# Side-chain changes in an antibody Fv against an acyl carrier protein

This site on the Xanthocytophaga acyl carrier protein poses a mixed chemical problem: exposed leucine, phenylalanine and methionine side chains lie among carboxylates and arginines. A binder has to cover the greasy surfaces without burying charges unpaired. The structures and binding effects described here all come from computation, not from experiment.

Target sequence: MSQILQQLREILKEHFLIQSSVVQPSKTFESDLGMSSLEFTELVVYLEDTYNIQLSDMDLSRVRNVRDLIWCVEQTVK

Starting Fv: VH: QVQLQQSGAEVMKPGASVKISCKGTGYIFTFYTMEWVKQRPGHGLERIGEIGPREVDTNYNEKFRGKATFTADKSSKTAYMQLSSLTSEDSAVYYCARYTPLRFIFDYWGQGTSVTVSS VL: DVLMTQTPLSLPVSLGDQASISCRSSQSLLDDNGNNYLEWYLQKPGQSPKLLIYKVSNRFSGVPDRFSGSGSGTDFTLKISRVEAEDLGVYYCFQNGFNTPTFGGGTKLEIK

Folding the sequences together gives this model.
């Protein structure tokens, strides 16, 4: 979690102007971080490029919060 | 403008297979999963399952496993559902709907495809 | 799977009446973030379903304010403050908070 969380915070800060301190595992992308569906999809692309992976569309369809997305990345990079 | 255009009505014999298409335009096709929904006359809406258009990964309602098969073609922006071994229970209107990430809603629906299975 | 039970199955009304439709889930829809992913769809005669309400109480774009949703956990309600002819059709609740999303059985809103 910690390495991926740090990477996620960097992407969110640099490309989405979201401060790292508000990015916590329990925070939801829509309600807490204020991200649109389009912005979330762009975030996924950044993560896929960073880790050279492709995340499962079915897993992504269930993502609510930061923890869920980190889990998706962890399962895929294994 | 987002639009989901489904293929036309089908009249089929028992035991046959049918393939229904749903073309998505006006949005980035690979950014959204496609859901399939069944509606029999006198019955409500019943979710069949969904397909992720990038890797053709799927999630079926267990009731429809073996009955429905989803595919997608990214280049034509078209999702497909094949129904096999048709019976009268498969006579219904079938909808595709676009699933919006994070909001967990079906914001756009196709016009529906009627399938009639008769002897 | 989460069973969604709607009542009534049929709701006859006069135009201008208030209408109230109930939806109950077999399990709580309240997630760890405090959200209930409960939606309402309207299917007018001869049309595909259209989204009315998401996350219990949020009206989708273009939905009139005479539609309101409420509830939490297992019990949810859709209210229409003054029924108009364009509101007639079948209303479905839908839960999308579990791996297998499910529809309610539907409530037909019709003229007395």
């Amino acid at each position: 979690m910690s390495q991926i969380l740090q990477q996620l915070r960097e992407i969110l800060k640099e490309h989405f102007l979201i401060q790292s301190s508000v990015v916590q595992p329990s925070k939801t992308f829509e309600s807490d971080l204020g991200m649109s569906s389009l912005e979330f999809t762009e975030l996924v692309v950044y993560l896929e490029d960073t880790y050279n992976i492709q995340l499962s569309d079915m897993d992504l369809s269930r993502v609510r919060n930061v923890r869920d997305l980190i889990w998706c990345v962890e399962q895929t990079v294994k | 403008q987002v639009q989901l255009q489904q293929s036309g009505a089908e009249v089929m014999k028992p035991g046959a297979s049918v393939k229904i298409s749903c073309k998505g335009t006006g949005y980035i096709f690979t950014f959204y999963t496609m859901e399939w929904v069944k509606q029999r006359p006198g019955h409500g809406l019943e979710r069949i399952g969904e397909i992720g258009p990038r890797e053709v990964d799927t999630n079926y309602n267990e009731k429809f496993r073996g009955k429905a098969t989803f595919t997608a073609d990214k280049s034509s922006k078209t999702a497909y559902m094949q129904l096999s071994s048709l019976t009268s229970e498969d006579s219904a209107v079938y909808y595709c709907a676009r699933y919006t990430p994070l909001r967990f809603i079906f914001d756009y629906w196709g016009q529906g495809t009627s399938v009639t299975v008769s002897s | 799977d989460v069973l969604m039970t709607q009542t009534p199955l049929s709701l006859p009304v006069s135009l201008g009446d208030q209408a109230s439709i109930s939806c109950r889930s077999s399990q709580s829809l309240l997630d760890d973030n405090g959200n209930n992913y409960l939606e309402w769809y309207l299917q007018k005669p001869g049309q595909s379903p259209k989204l009315l309400i998401y996350k219990v109480s949020n009206r989708f774009s273009g939905v009139p304010d005479r539609f309101s949703g409420s509830g939490s956990g297992t019990d949810f309600t859709l209210k229409i403050s003054r029924v108009e002819a364009e509101d007639l059709g079948v209303y479905y609740c839908f839960q999308n908070g579990f791996n297998t999303p499910t529809f309610g059985g539907g409530t037909k809103l019709e003229i007395k």

Binder residues carry H: or L: for the heavy or light chain, and unprefixed residues are the target's. Numbering is sequential along each chain. Each mutant is compared with its parent, the best design so far.

## H:Phe31Ala + H:Phe104Ile + L:Tyr37Phe

H:Phe31 in CDR-H1 rests against Leu38 and Thr41, H:Phe104 in CDR-H3 covers Arg62, Val63 and Arg64, and L:Tyr37 in CDR-L1 touches Arg64. Grafting these changes onto the parent is predicted to loosen its grip greatly.

No reliable bound structure emerges. Lost aromatic surface is a plausible cause, but no single change can be blamed.

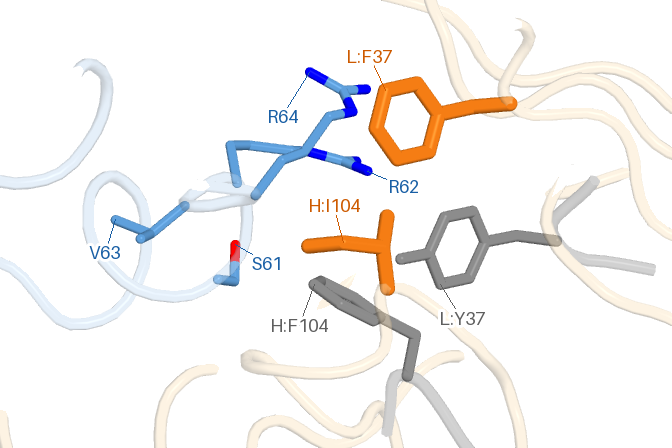
H:Phe104Ile + L:Tyr37Phe near Arg62, Val63 and Arg64, with old side chains gray, new ones orange and target residues blue. The close-ups each come from a single predicted structure, whose polar contacts are dashed; some don't hold up in repeat predictions, and the text doesn't count them.

## H:Pro101Gln

H:Pro101 in CDR-H3 lies against Phe40 and hydrogen-bonds through its backbone to Ser37. Carrying glutamine here, the binder forms a far weaker predicted interaction than the parent.

Its placement on the target is uncertain. Proline may hold the loop in a shape that a long, flexible side chain cannot maintain.

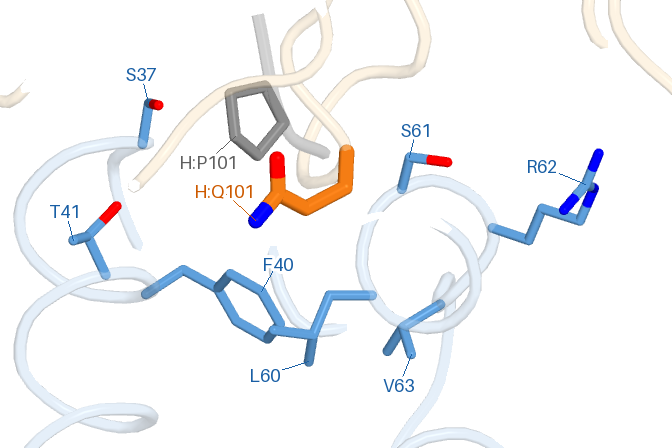
H:Pro101Gln near Ser37, Phe40 and Thr41.

## H:Arg103Lys

H:Arg103 in CDR-H3 forms a salt bridge with Glu30. With lysine in its place, binding is expected to increase, and this mutant becomes the parent.

Lysine makes the same bridge, so the contacts do not explain the gain.

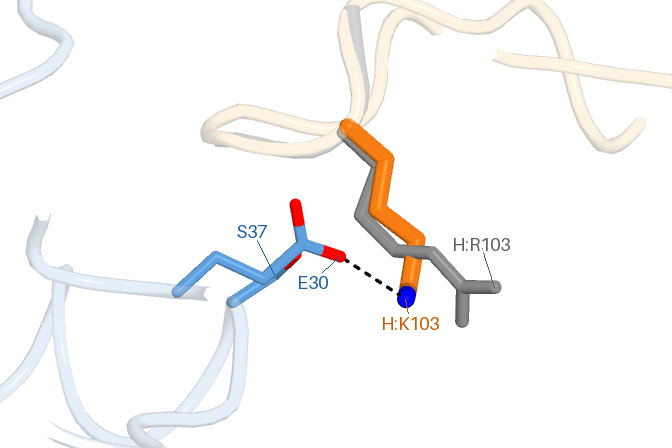
H:Arg103Lys with Glu30 and Ser37.

## L:Asn99Leu

L:Asn99 in CDR-L3 has no lasting contact with the target. Introducing leucine improves the modelled grip, and the change is kept.

Leucine only grazes Arg62. Elsewhere, L:Asp32 gains a salt bridge with Arg64 and L:Asn33 a hydrogen bond to the Ser26 backbone, while H:Thr33 leaves Met58 and the L:Gly97 backbone releases Arg64. The benefit may be indirect, through resettling of the light-chain loops.

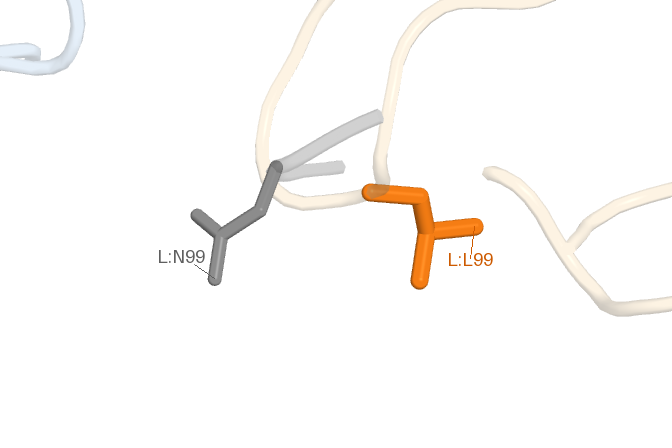
L:Asn99Leu, with the old binder superimposed on the new pose.

## H:Pro101Asn

In this parent, H:Pro101 holds only its backbone hydrogen bond to Ser37. Carrying asparagine, the binder is predicted to interact more weakly.

Asparagine keeps that bond and touches Phe40, but the bridge from L:Asp32 to Arg64 disappears. As with glutamine, losing proline's rigidity may be costly in this background.

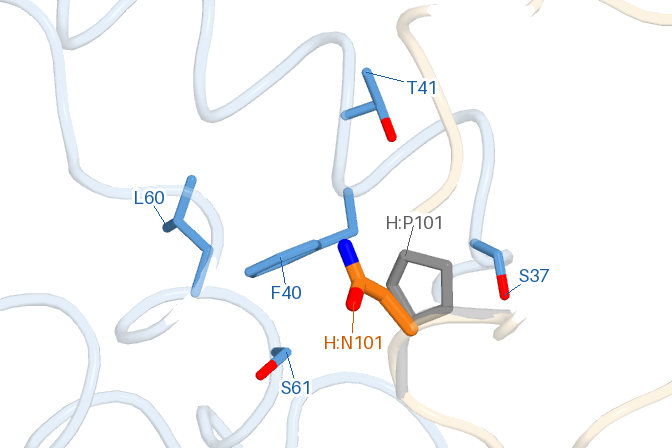
H:Pro101Asn beside Ser37, Phe40 and Thr41.

## H:Asp57Asn + H:Leu102Gln + H:Phe104Tyr

H:Asp57 in CDR-H2 hydrogen-bonds to Ser56 and the Met58 backbone and leans on Met58, close to the like charge of the target's Asp57. In CDR-H3, H:Leu102 contacts Phe29, Glu30 and Phe40, and H:Phe104 contacts Arg62 and Arg64. With these changes, binding is expected to fall sharply.

There is no dependable pose to inspect. Placing a polar amide against the target's phenylalanines is a reasonable suspect, though its effect is not isolated.

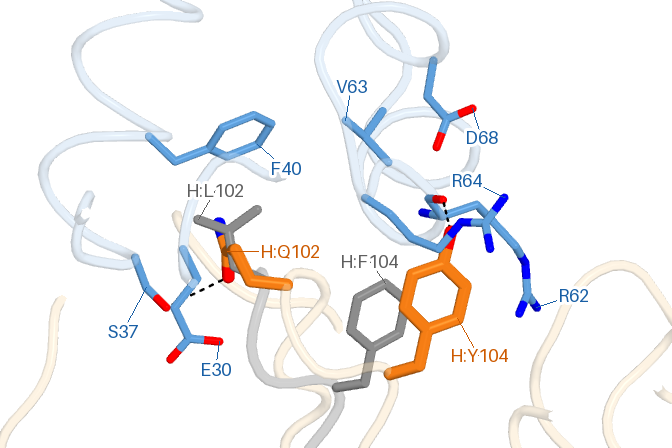
H:Leu102Gln + H:Phe104Tyr near Glu30, Phe40, Arg62 and Arg64.

## H:Glu55Tyr

H:Glu55 in CDR-H2 touches and hydrogen-bonds to Gln54, and its backbone bonds to the target's Asp57. Grafting tyrosine onto the parent tightens the predicted grip, so it is carried forward.

Tyrosine lies against Glu48 and Gln54 and hydrogen-bonds to Glu48. H:Thr33 and H:Asp57 now press on the target's Asp57, while H:Arg54 loses its packing and backbone bond there, and L:Asp32 loses its Arg64 bridge. A neutral ring with a donor hydroxyl probably suits this acidic patch better than another carboxylate.

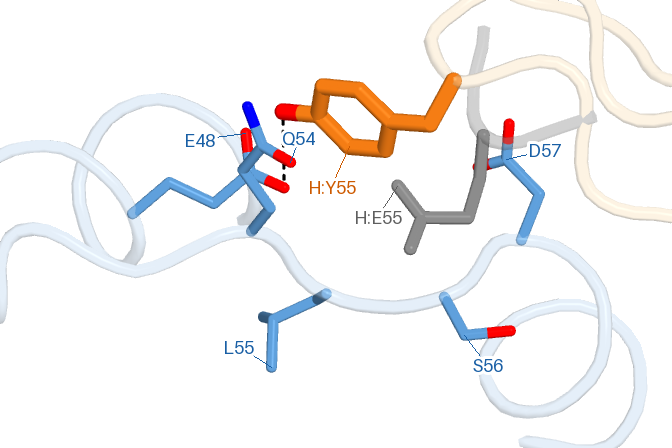
H:Glu55Tyr with target residues Glu48, Gln54 and Asp57.

## H:Phe31Trp

H:Phe31 sits on the helical residues Leu38 and Thr41. Carrying tryptophan, the binder roughly matches the parent in computed strength, and phenylalanine stays.

The larger ring touches the same residues, which may be why it adds little. L:Asp32 regains Arg64, while L:Asn96 loses its hydrogen bond to Arg62.

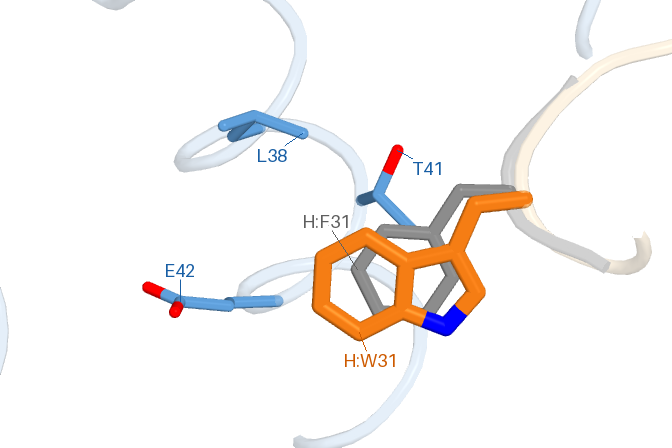
H:Phe31Trp beside Leu38, Thr41 and Glu42.

## H:Lys103Arg

H:Lys103 pairs with Glu30. Once arginine is restored, binding is expected to stay about level, and the parent keeps lysine.

The salt bridge persists. Either cation appears to serve here, so lysine's earlier advantage may depend on the surrounding sequence.

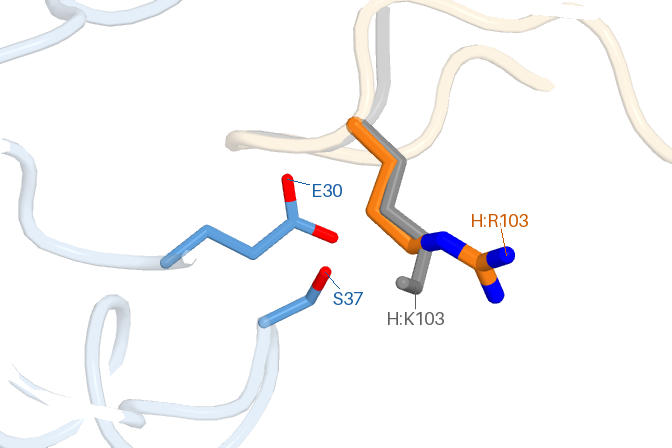
H:Lys103Arg with Glu30 and Ser37.

## H:Phe104Gln

H:Phe104 lies against Arg62 and Arg64. Putting glutamine here loosens the modelled grip.

Glutamine retains only Arg64, and L:Asn33 loses its bond to the Ser26 backbone. A broad aromatic face probably spans these arginines better than a narrow amide does.

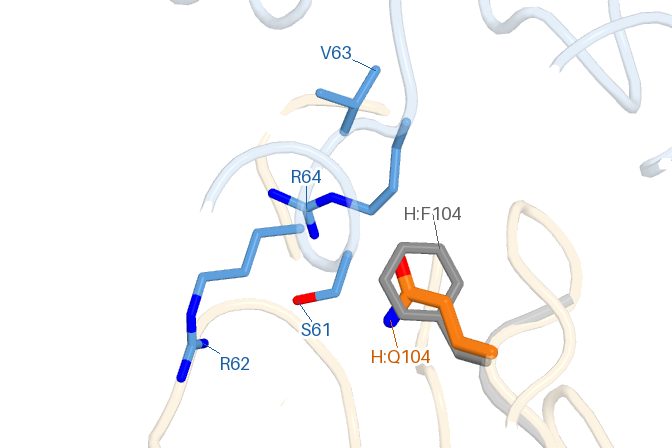
H:Phe104Gln near Arg62, Val63 and Arg64.

## H:Thr33Arg

H:Thr33 in CDR-H1 touches the target's Asp57. Carrying arginine, the binder forms a much weaker predicted interaction.

Arginine contacts Asp57 and Ser61, hydrogen-bonding to Ser61 and the Asp57 backbone, and H:Tyr55 reaches Leu55. However, both H:Phe104 and L:Asn96 lose contacts with Arg62. The long side chain may win its local bonds by disturbing the neighbouring interface.

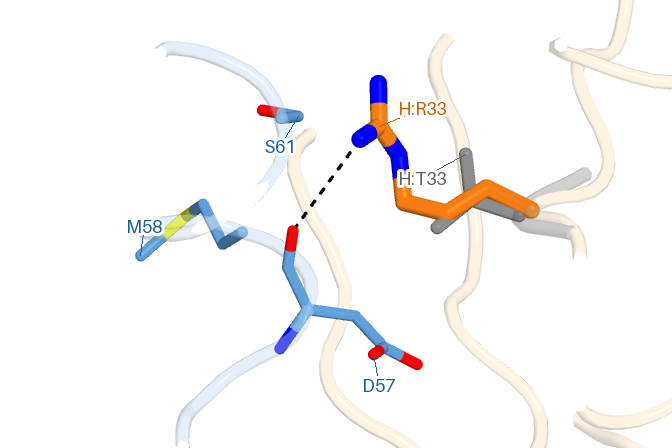
H:Thr33Arg with target residues Asp57, Met58 and Ser61.

## H:Tyr99His + L:Gly97Leu + L:Phe98Tyr

H:Tyr99 in CDR-H3 rests on Ser61 and hydrogen-bonds to its backbone. In CDR-L3, L:Gly97 brushes Arg62, and L:Phe98 brushes Arg62 and Arg64. With all three replaced, binding is expected to decrease.

Histidine makes no persistent contact, while both new light-chain residues bond to Arg62 through their backbones. H:Phe104 reaches Ser61 and L:Tyr37 bonds to Arg64, but the bonds from L:Asn33 to Ser26 and L:Asn96 to Arg62 vanish. This mutant alone cannot show which change is responsible.

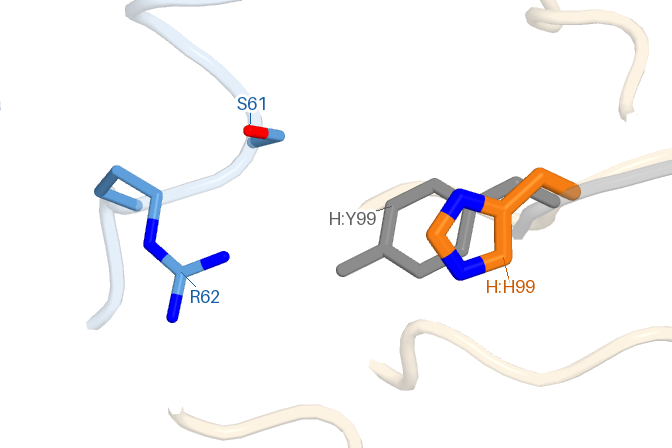
H:Tyr99His near Ser61 and Arg62.

## H:Thr33Val

The parent's H:Thr33 still touches the target's Asp57. Grafting on valine leaves the predicted grip essentially unchanged, and threonine stays.

Valine contacts Met58 instead, and L:Asp32 regains its Arg64 bridge. Set beside arginine, this suggests that compact size matters more here than the hydroxyl.

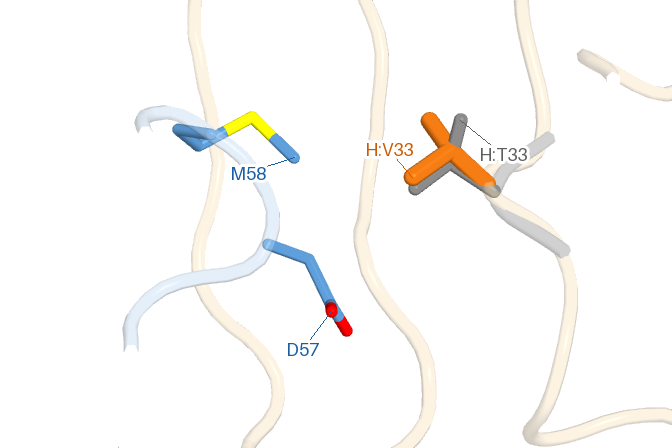
H:Thr33Val with target residues Asp57 and Met58.

## H:Tyr99His

H:Tyr99 contacts Ser61 and bonds to its backbone. Carrying histidine alone, the binder about equals the parent in predicted strength, and the change is not adopted.

Histidine only skims Ser61, but H:Phe104 gains contact there and L:Asp32 bridges to Arg64, perhaps compensating. The earlier loss with histidine therefore probably involves the light-chain changes, alone or in combination with it.

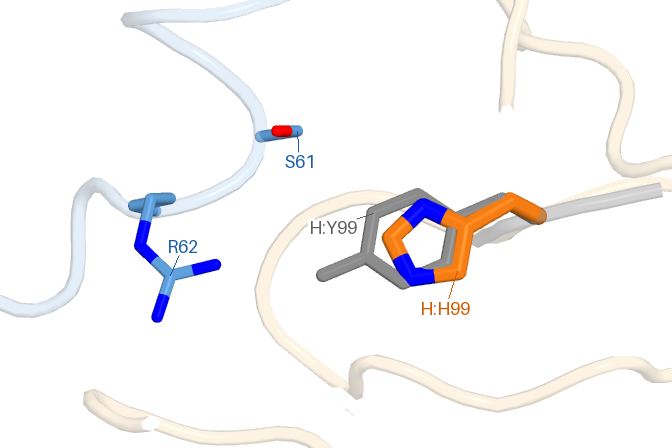
H:Tyr99His beside Ser61 and Arg62.

## H:Phe31Trp + H:Thr33Val + H:Pro101Asn

H:Phe31 covers Leu38 and Thr41, H:Thr33 touches the target's Asp57, and the H:Pro101 backbone bonds to Ser37. Once these changes are combined, binding is expected to increase, and all are kept.

Tryptophan extends its coverage to Glu42, valine shifts to Met58, and asparagine trades the Ser37 bond for contact with Phe40. H:Phe104 also gains Val63. Separately, tryptophan and valine are neutral, and asparagine is unfavourable in an earlier parent. The loops may adjust together, but no single change can take the credit.

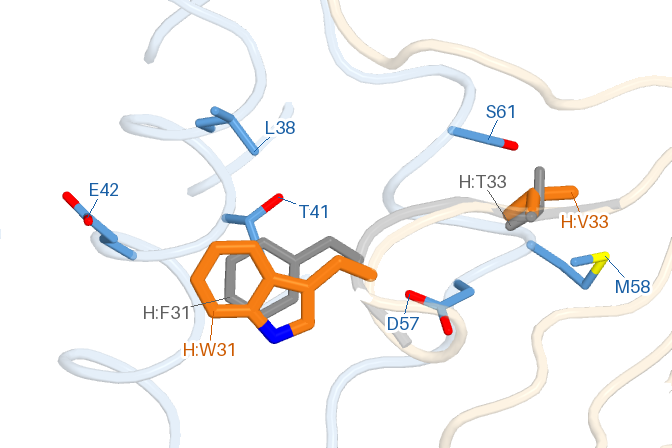
H:Phe31Trp + H:Thr33Val with Leu38, Thr41, Glu42 and Met58.

## The resulting Fv

This last mutant is the best overall, with a confidently modelled interface and far stronger predicted binding than the starting Fv. It carries H:Phe31Trp + H:Thr33Val + H:Glu55Tyr + H:Pro101Asn + H:Arg103Lys + L:Asn99Leu.

Final sequence: VH: QVQLQQSGAEVMKPGASVKISCKGTGYIFTWYVMEWVKQRPGHGLERIGEIGPRYVDTNYNEKFRGKATFTADKSSKTAYMQLSSLTSEDSAVYYCARYTNLKFIFDYWGQGTSVTVSS VL: DVLMTQTPLSLPVSLGDQASISCRSSQSLLDDNGNNYLEWYLQKPGQSPKLLIYKVSNRFSGVPDRFSGSGSGTDFTLKISRVEAEDLGVYYCFQNGFLTPTFGGGTKLEIK

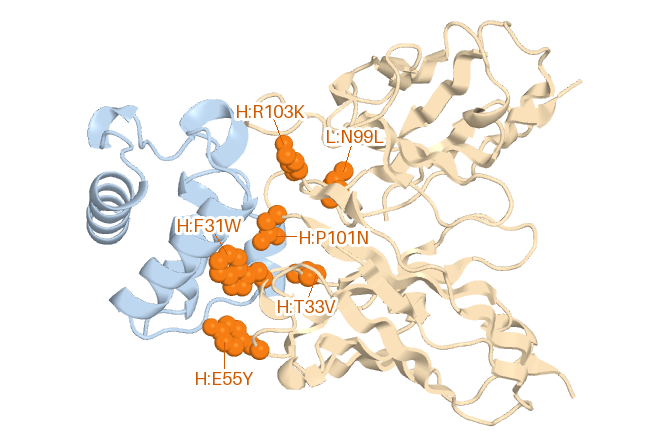
The whole final complex, with the target pale blue, the binder pale orange and side chains that differ from the start as orange spheres.

## What this target wants

The predictions favor an aromatic ring at H:104 across Arg62 to Arg64, a cation at H:103 for Glu30, and tyrosine over glutamate at H:55 beside Glu48. An aromatic at H:31 over Leu38 and Thr41 and leucine at H:102 against Phe29 and Phe40 also look useful, although they are removed only alongside other changes. H:33 suits a compact threonine or valine, and leucine at L:99 appears to help indirectly.

Polar contacts complete the modelled interface, though none of these is tested alone: H:Arg54 with the target's Glu48 and Asp57, H:Asp57 with Ser56, L:Lys55 with Glu30, L:Asp31 with Arg64, and L:Asn96 with Arg62.

The predictions argue against arginine at H:33, glutamine at H:101 or H:104, and stripping several hydrophobic contacts at once. Proline is the safer choice at H:101 unless asparagine comes with H:Trp31 and H:Val33.